Engineer: The surface in question is a mostly helical face of YybR, a putative HTH-type transcriptional regulator from Pseudomonadota. The nanobody covers a greasy patch there, ringed by polar and charged residues. Here are the two starting sequences.

Target, YybR: MTKPTQKRGTGCPVTFALDSFGDRWSLIIIRDIMVHGKKTYTAFLESDESIATNILINRLKQLETDGIVKKTRDPENRRSYTYTLTSKGRDLAPVLMEMIRWSGKYDTRPEAMKDAANAITQDPEDFERRLRETAP

Starting nanobody: QVKLQESGGGLVQPGESLTLSCAVSVRISSIPSLGWYRQAPGKQREMVASIYGIHILNYLDSVKGRFTVSRDNTKNTVKLQMNSLKPEDTAIYYCNAVTLRGGRRYDYWGQGTQVTVSS

Predicted starting complex, target first:
């Protein structure tokens, strides 16, 4: 259950997507970049989902290997790296948006957060543009 | 436990400006939802401005173009700039944060700050 990074290698488009981000953590990292503007390892550790350090390291490495994120040294802070989305990574904005919209439709619990799903329904193009702009 | 404290309210004339500030007791970079609400006498509390992560999500229609919400992760504050104030903006303004902890949603509210625009 914790090794979704191993690829199945089929030609199915769903399988290709799952091979890239079908584990429990990859899209949370993408969300943290796009929604919260997070760029550093330390910032990703602060997620509400409480990702373990060994898992985070592995998932960031896999996302880099798959060409979804790139790791660069921050020229203004030499002791840290920043993670940004590539063009391939930014193309995940519609995927994240559809997950949010689907969850907004079906999650009926009192704790469900609906405001983002409502905003997507009102103006999906603006929402996508904002997510993409956070992740240059 | 998140604590929110609003400041900056007061009595102003129509057309004047106020800046409300909300101090947040935890790092706001980790808070999924932040916002400002208001409640006028005899009315229900209504959303004024909402933030999802770092993105300004929406404004109440009657304040669009006059109010601007912002956040400062360094100072750990959320601000509401209110320009061109009208008597109908008179209300108690509340800062709100929504967090998820252990899969559970928690809504936190400040005590509110009174904004009065003389008629």

What holds the starting design in place?

Analyst: Mainly CDR2. The binder's Tyr52 packs on the target's Val35, Ala116 and Phe127, and Leu57 packs on Asp115, Ala119 and Phe127. Ile54 pairs backbone to backbone with Val35, while His55 reaches the Met34 backbone and Thr134. From CDR3, Arg105 lies against Glu111. Numbering simply runs along each chain. All of this, poses and binding effects alike, is computed from modelled structures, not measured.

Engineer: The first candidate carries two mutations, serine 33 to alanine in CDR1 and asparagine 58 to arginine in CDR2. Ser33 only grazes the target's Met113, and Asn58 has no steady contact. What is the predicted consequence for target engagement?

Analyst: Probably no real change, so the starting design remains the running best. Ala33 still only grazes Met113, and Arg58 finds no steady partner. Neither swap appears to remove or add much.

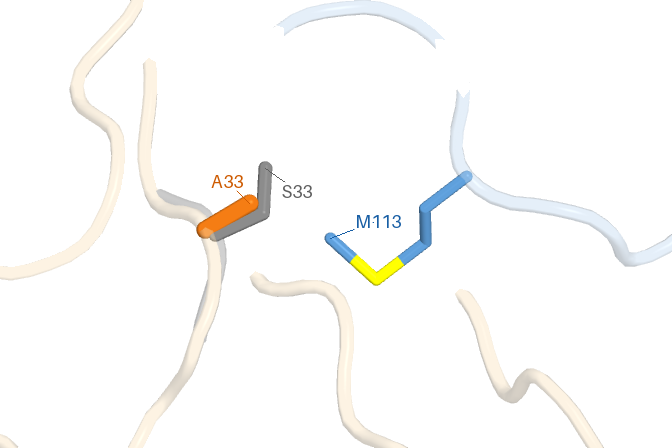
Serine 33 to alanine beside the target's Met113, with the old side chain gray, the new one orange and the target blue. These views use one predicted model apiece and draw its polar contacts as dashes; some don't hold up in repeat predictions, and the text doesn't count them.

Engineer: Next, tyrosine 52 to glycine together with arginine 105 to tyrosine. Tyr52 packs on Val35, Ala116 and Phe127; Arg105 packs on Glu111 and bonds to the Ala112 backbone. Is this candidate predicted to bind less well than the running best?

Analyst: Yes, far less well, and it is dropped. The model settles on no trustworthy placement, so there are no new contacts to read. Glycine has no side chain to fill the greasy patch, and tyrosine lacks arginine's positive charge near Glu111. Either loss could matter; the pair doesn't separate them.

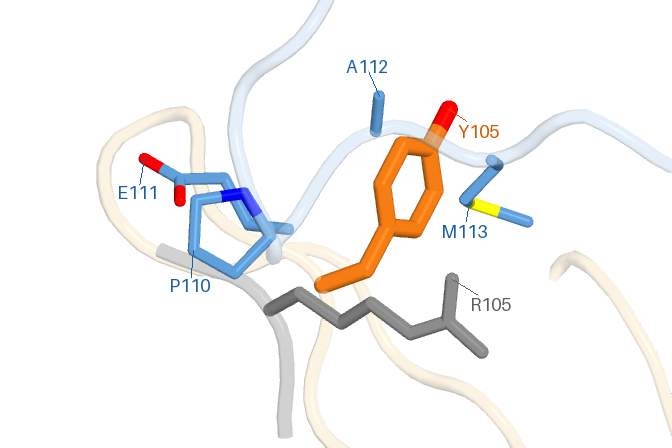
Arginine 105 to tyrosine, laid onto the earlier design's pose, near Pro110, Glu111, Ala112 and Met113.

Engineer: Now a single mutation, glycine 53 to leucine. Gly53 sits in CDR2, lightly touching the target's Val35 and His36. Does leucine improve predicted binding, or is it a liability?

Analyst: It's a predicted liability, of plain size, and the starting design still leads. The new pose is too uncertain to interpret. A likely reason is bulk: glycine lies close to the target, and leucine needs space that may not be there.

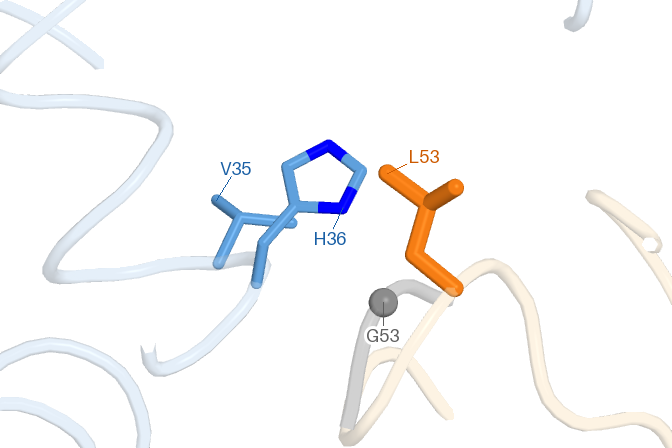
Glycine 53 to leucine, with the target's Val35 and His36.

Engineer: The next candidate pairs isoleucine 56 to arginine with leucine 57 to isoleucine. Ile56 bonds through its backbone to Arg130, and Leu57 packs on Asp115, Ala119 and Phe127. What affinity change is expected?

Analyst: A large decrease, so neither mutation is kept. Again there is no reliable pose. Arg56 would bring a positive charge toward the target's Arg130, which may repel it, but this candidate alone can't show how much each mutation contributes.

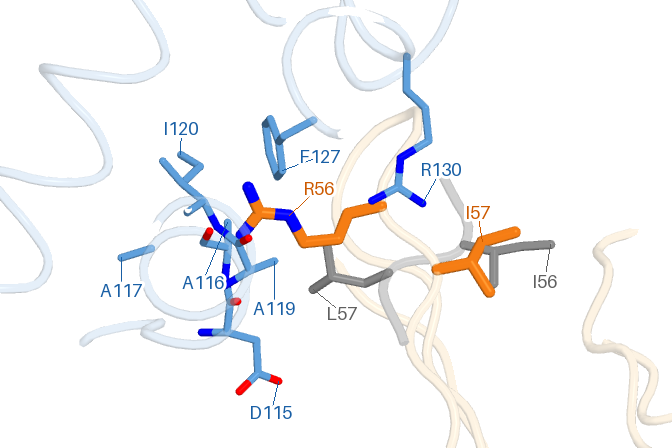
Isoleucine 56 to arginine and leucine 57 to isoleucine, laid onto the earlier pose, near Asp115, Ala119, Phe127 and Arg130.

Engineer: Proline 32 to tyrosine comes with histidine 55 to glycine. Pro32, in CDR1, packs on Met113. His55 hydrogen-bonds to Thr134 and the Met34 backbone, and packs on Val35, Arg130, Leu131 and Thr134. What does the model predict for engagement?

Analyst: Much weaker engagement; the running best is unchanged. The placement can't be trusted, so the contacts explain little directly. Glycine does remove every side-chain contact His55 made, a probable cause, though the tyrosine at 32 could share the blame.

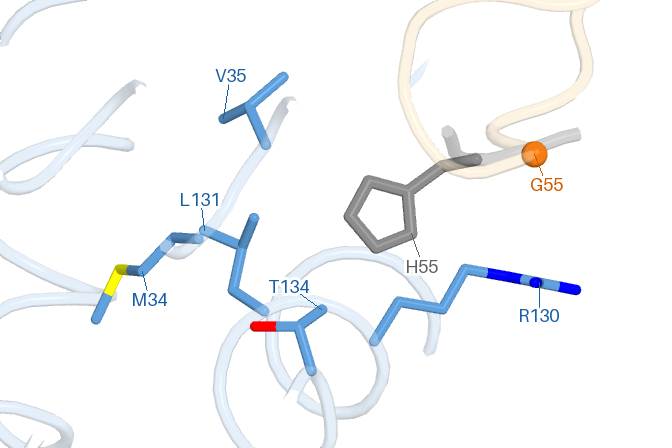
Histidine 55 to glycine, with the target's Met34, Val35, Arg130, Leu131 and Thr134.

Engineer: Threonine 99 to isoleucine is alone in the next candidate. Thr99 is in CDR3 and makes no steady contact with the target. Is predicted binding any poorer than the running best's?

Analyst: No, it's about the same, and the starting design stays in front. Ile99 makes no steady contact either. His55 loses its packing on Thr134, with no evident cost. A position facing away from the target would be expected to matter little.

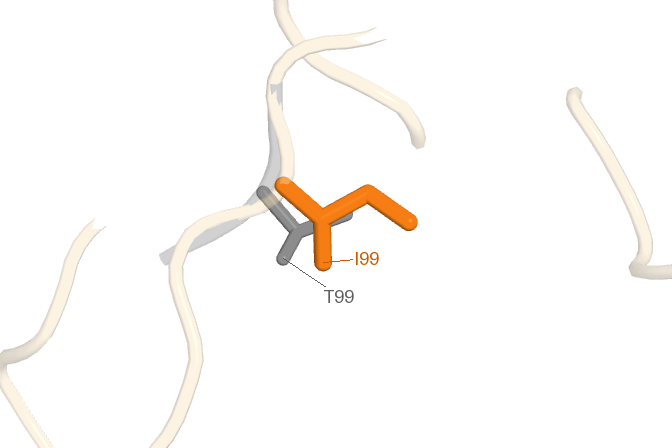
Threonine 99 to isoleucine, with no target residue close enough to be drawn.

Engineer: Leucine 57 to isoleucine now appears by itself. In the running best, Leu57 packs on Asp115, Ala119 and Phe127. Improvement or liability?

Analyst: A predicted improvement, so this candidate becomes the running best. Yet Ile57 itself only grazes Ala119 and Gln122. The whole pose shifts: Ser33 now hydrogen-bonds to Asp115, and Tyr52 packs on Met113 and Asp115 but leaves Phe127. His55 also leaves Val35, and the Ile56 backbone bond to Arg130 is gone. The gain may come from the new contacts elsewhere, not from isoleucine's own.

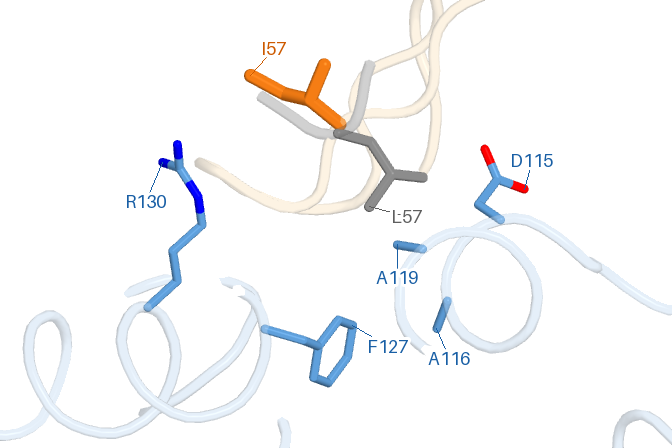
Leucine 57 to isoleucine, near the target's Asp115, Ala116, Ala119, Phe127 and Arg130.

Engineer: On that isoleucine 57 background, histidine 55 to tyrosine joins asparagine 58 to threonine. His55 bonds to Thr134 and to the backbones of Met34 and Arg130, and packs on Arg130, Leu131 and Thr134. Asn58 now bonds to the backbones of Asp115 and Ala119 and packs on Asn118 and Ala119. What is the expected affinity change?

Analyst: A decrease, so the running best holds. Tyr55 keeps a backbone bond to Arg130 and packing on Thr134, but loses the side-chain hydrogen bonds. Thr58 merely grazes Ala119 and Gln122. Lost polar contacts at both positions probably contribute, in unknown shares.

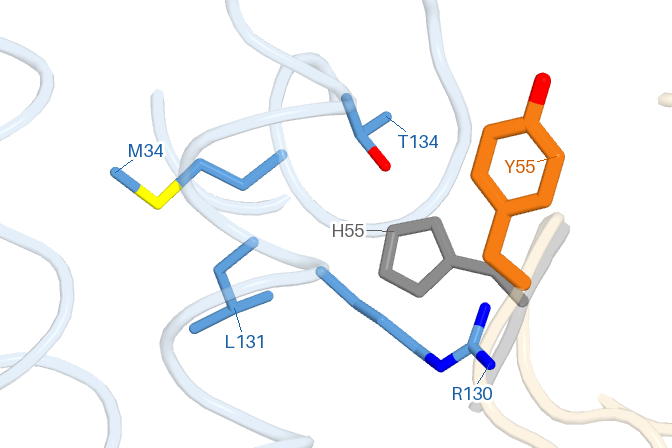
Histidine 55 to tyrosine, with the target's Met34, Arg130, Leu131 and Thr134.

Engineer: Serine 33 to glycine is paired with arginine 105 to methionine. Ser33 bonds to Asp115, while Arg105 packs on Glu111 and bonds to the Ala112 backbone. How should target engagement change?

Analyst: It's predicted to weaken greatly, and the candidate isn't carried forward. No dependable pose emerges. Glycine can't replace serine's hydroxyl, and methionine has no charge to offer Glu111. Those losses fit the result, but they arrive together.

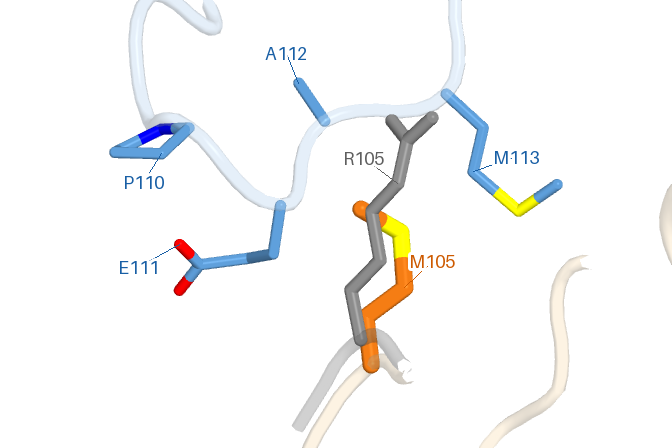
Arginine 105 to methionine, laid onto the earlier pose, near Pro110, Glu111, Ala112 and Met113.

Engineer: Here isoleucine 57 goes back to leucine while asparagine 58 becomes leucine. Ile57 grazes Ala119 and Gln122; Asn58 bonds to the Asp115 and Ala119 backbones and packs on Asn118 and Ala119. Does the model expect poorer binding than the running best's?

Analyst: No, better binding, and both mutations are carried forward. Leu58 packs on Asp115, Asn118, Ala119 and Gln122, while Leu57 still makes only light contacts. Lys64 also packs on Gln122, though Tyr52 leaves Asp115. Leu58's broader packing is the likelier source, but the pair alone can't prove it.

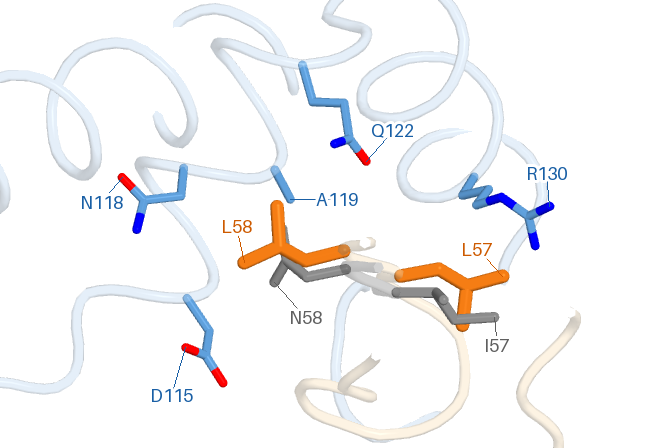
Asparagine 58 to leucine and isoleucine 57 to leucine, with the target's Asp115, Asn118, Ala119, Gln122 and Arg130.

Engineer: Serine 50 to asparagine is next. Ser50, at the start of CDR2, hydrogen-bonds to Asp115. Does asparagine help predicted binding or hurt it?

Analyst: Neither; it's predicted to be about neutral, so serine stays. Asn50 keeps the hydrogen bond and adds packing on Asp115. Both side chains are polar and uncharged, which may be why they're interchangeable here.

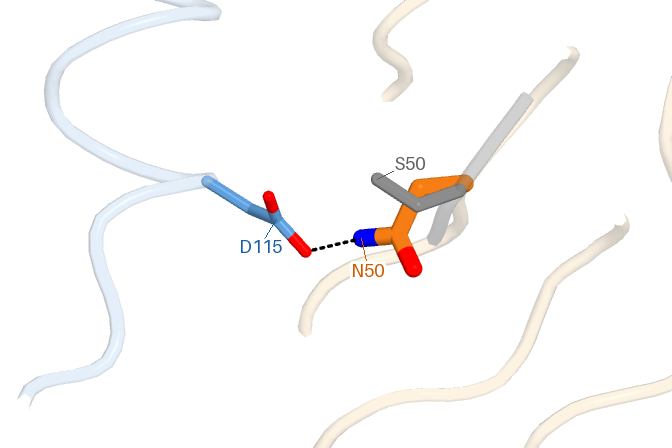
Serine 50 to asparagine beside the target's Asp115.

Engineer: Then comes tyrosine 52 to tryptophan. Tyr52 currently packs on Val35, Met113 and Ala116. What affinity change does the model suggest?

Analyst: An increase, making this the running best. Trp52 packs on Arg31, Val35, Ile100, Ala116 and Phe127. Ile54 gains packing on Thr134, while Val98 loses Met113. The larger aromatic side chain probably covers more of the greasy patch.

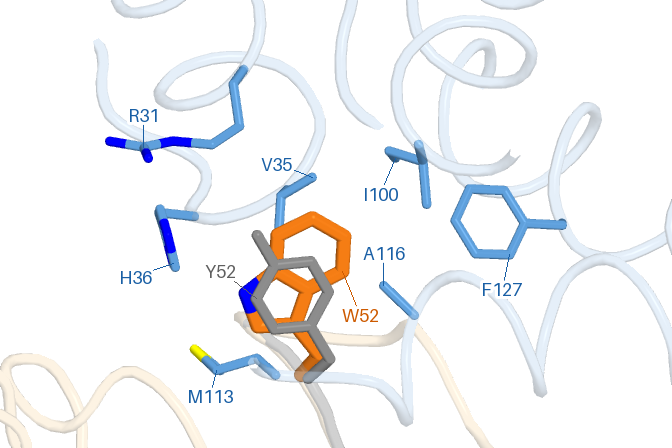
Tyrosine 52 to tryptophan, among the target's Arg31, Val35, Ile100, Ala116 and Phe127.

Engineer: With tryptophan 52 in place, leucine 58 changes to asparagine. Leu58 packs on Asp115, Asn118, Ala119 and Gln122. What happens to predicted engagement?

Analyst: It weakens, and leucine is retained. Asn58 hydrogen-bonds to Asp115 and its backbone, but no longer packs on Asn118 or Gln122. Leu100 also loses Met113. The added polar contacts apparently don't repay the lost packing. This isolates position 58: leucine is favored over asparagine here.

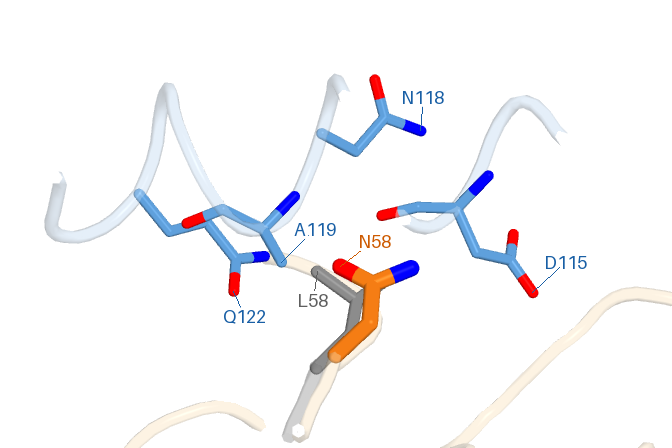
Leucine 58 to asparagine, with the target's Asp115, Asn118, Ala119 and Gln122.

Engineer: Glycine 53 to isoleucine accompanies leucine 58 to alanine. Gly53 grazes Val35 and His36, and Leu58 has the four-residue packing just described. Is this candidate expected to bind less well?

Analyst: Yes, far less well, leaving the running best in place. The pose is unreliable. Isoleucine adds bulk where glycine sits close, and alanine is too short to replace leucine's packing. Both may hurt, in unknown proportion.

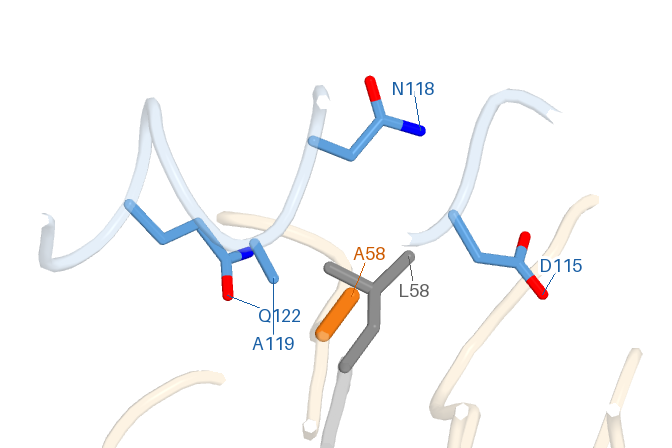
Leucine 58 to alanine, with the target's Asp115, Asn118, Ala119 and Gln122.

Engineer: Leucine 58 to glutamate is a single mutation at the same packed spot. Improvement or liability?

Analyst: A severe predicted liability, so leucine stays. Glu58 packs on Asp115, Asn118 and Ala119 and hydrogen-bonds to Asn118, yet its negative charge lies close to that of Asp115. Repulsion is the probable reason. Asp61 also loses its bond to Gln122.

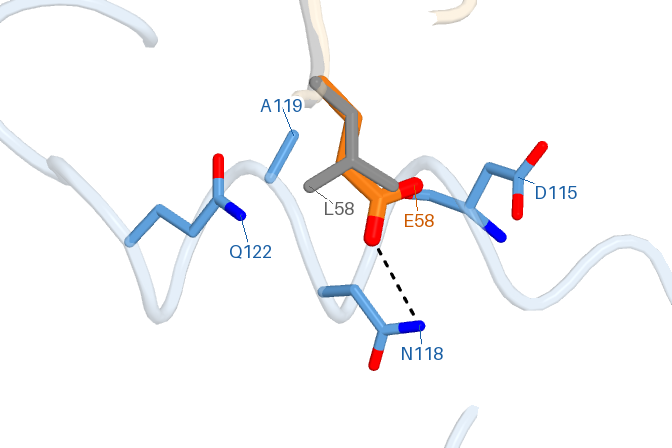
Leucine 58 to glutamate, with the target's Asp115, Asn118, Ala119 and Gln122.

Engineer: That closes the series. Which candidate leads overall?

Analyst: The tryptophan 52 candidate, predicted to bind far better than the starting design. It differs from the start only by tryptophan 52 and leucine 58, since position 57 is leucine again.

Final nanobody: QVKLQESGGGLVQPGESLTLSCAVSVRISSIPSLGWYRQAPGKQREMVASIWGIHILLYLDSVKGRFTVSRDNTKNTVKLQMNSLKPEDTAIYYCNAVTLRGGRRYDYWGQGTQVTVSS

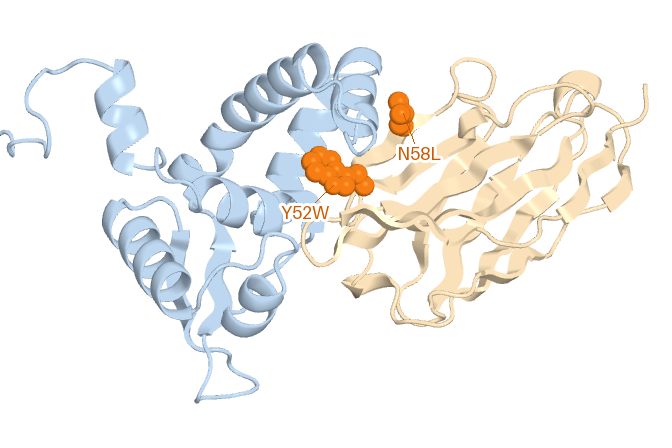
The whole final complex, target pale blue and binder pale orange, with side chains that differ from the start as orange spheres.

Engineer: So what does this target want from a binder?

Analyst: The predictions favor a broad aromatic at 52, with tryptophan ahead of tyrosine, over the patch formed by Val35, Ile100, Ala116 and Phe127. At 58 they favor leucine, which packs along Asp115 to Gln122; asparagine is worse and glutamate much worse, so avoid negative charge beside Asp115. Keep glycine at 53, where leucine alone is harmful.

Other lessons are less certain. Histidine 55 offers polar contacts to Thr134 and the Met34 backbone, and arginine 105 sits well against Glu111, but their replacements were only seen in pairs. So were proline 32 to tyrosine and isoleucine 56 to arginine, both in candidates that fared much worse. Position 57 accepts leucine or isoleucine, with no clear preference. A small polar residue suits 50, near Asp115, and 99 seems free to vary. Whether any of these designs really binds remains unknown.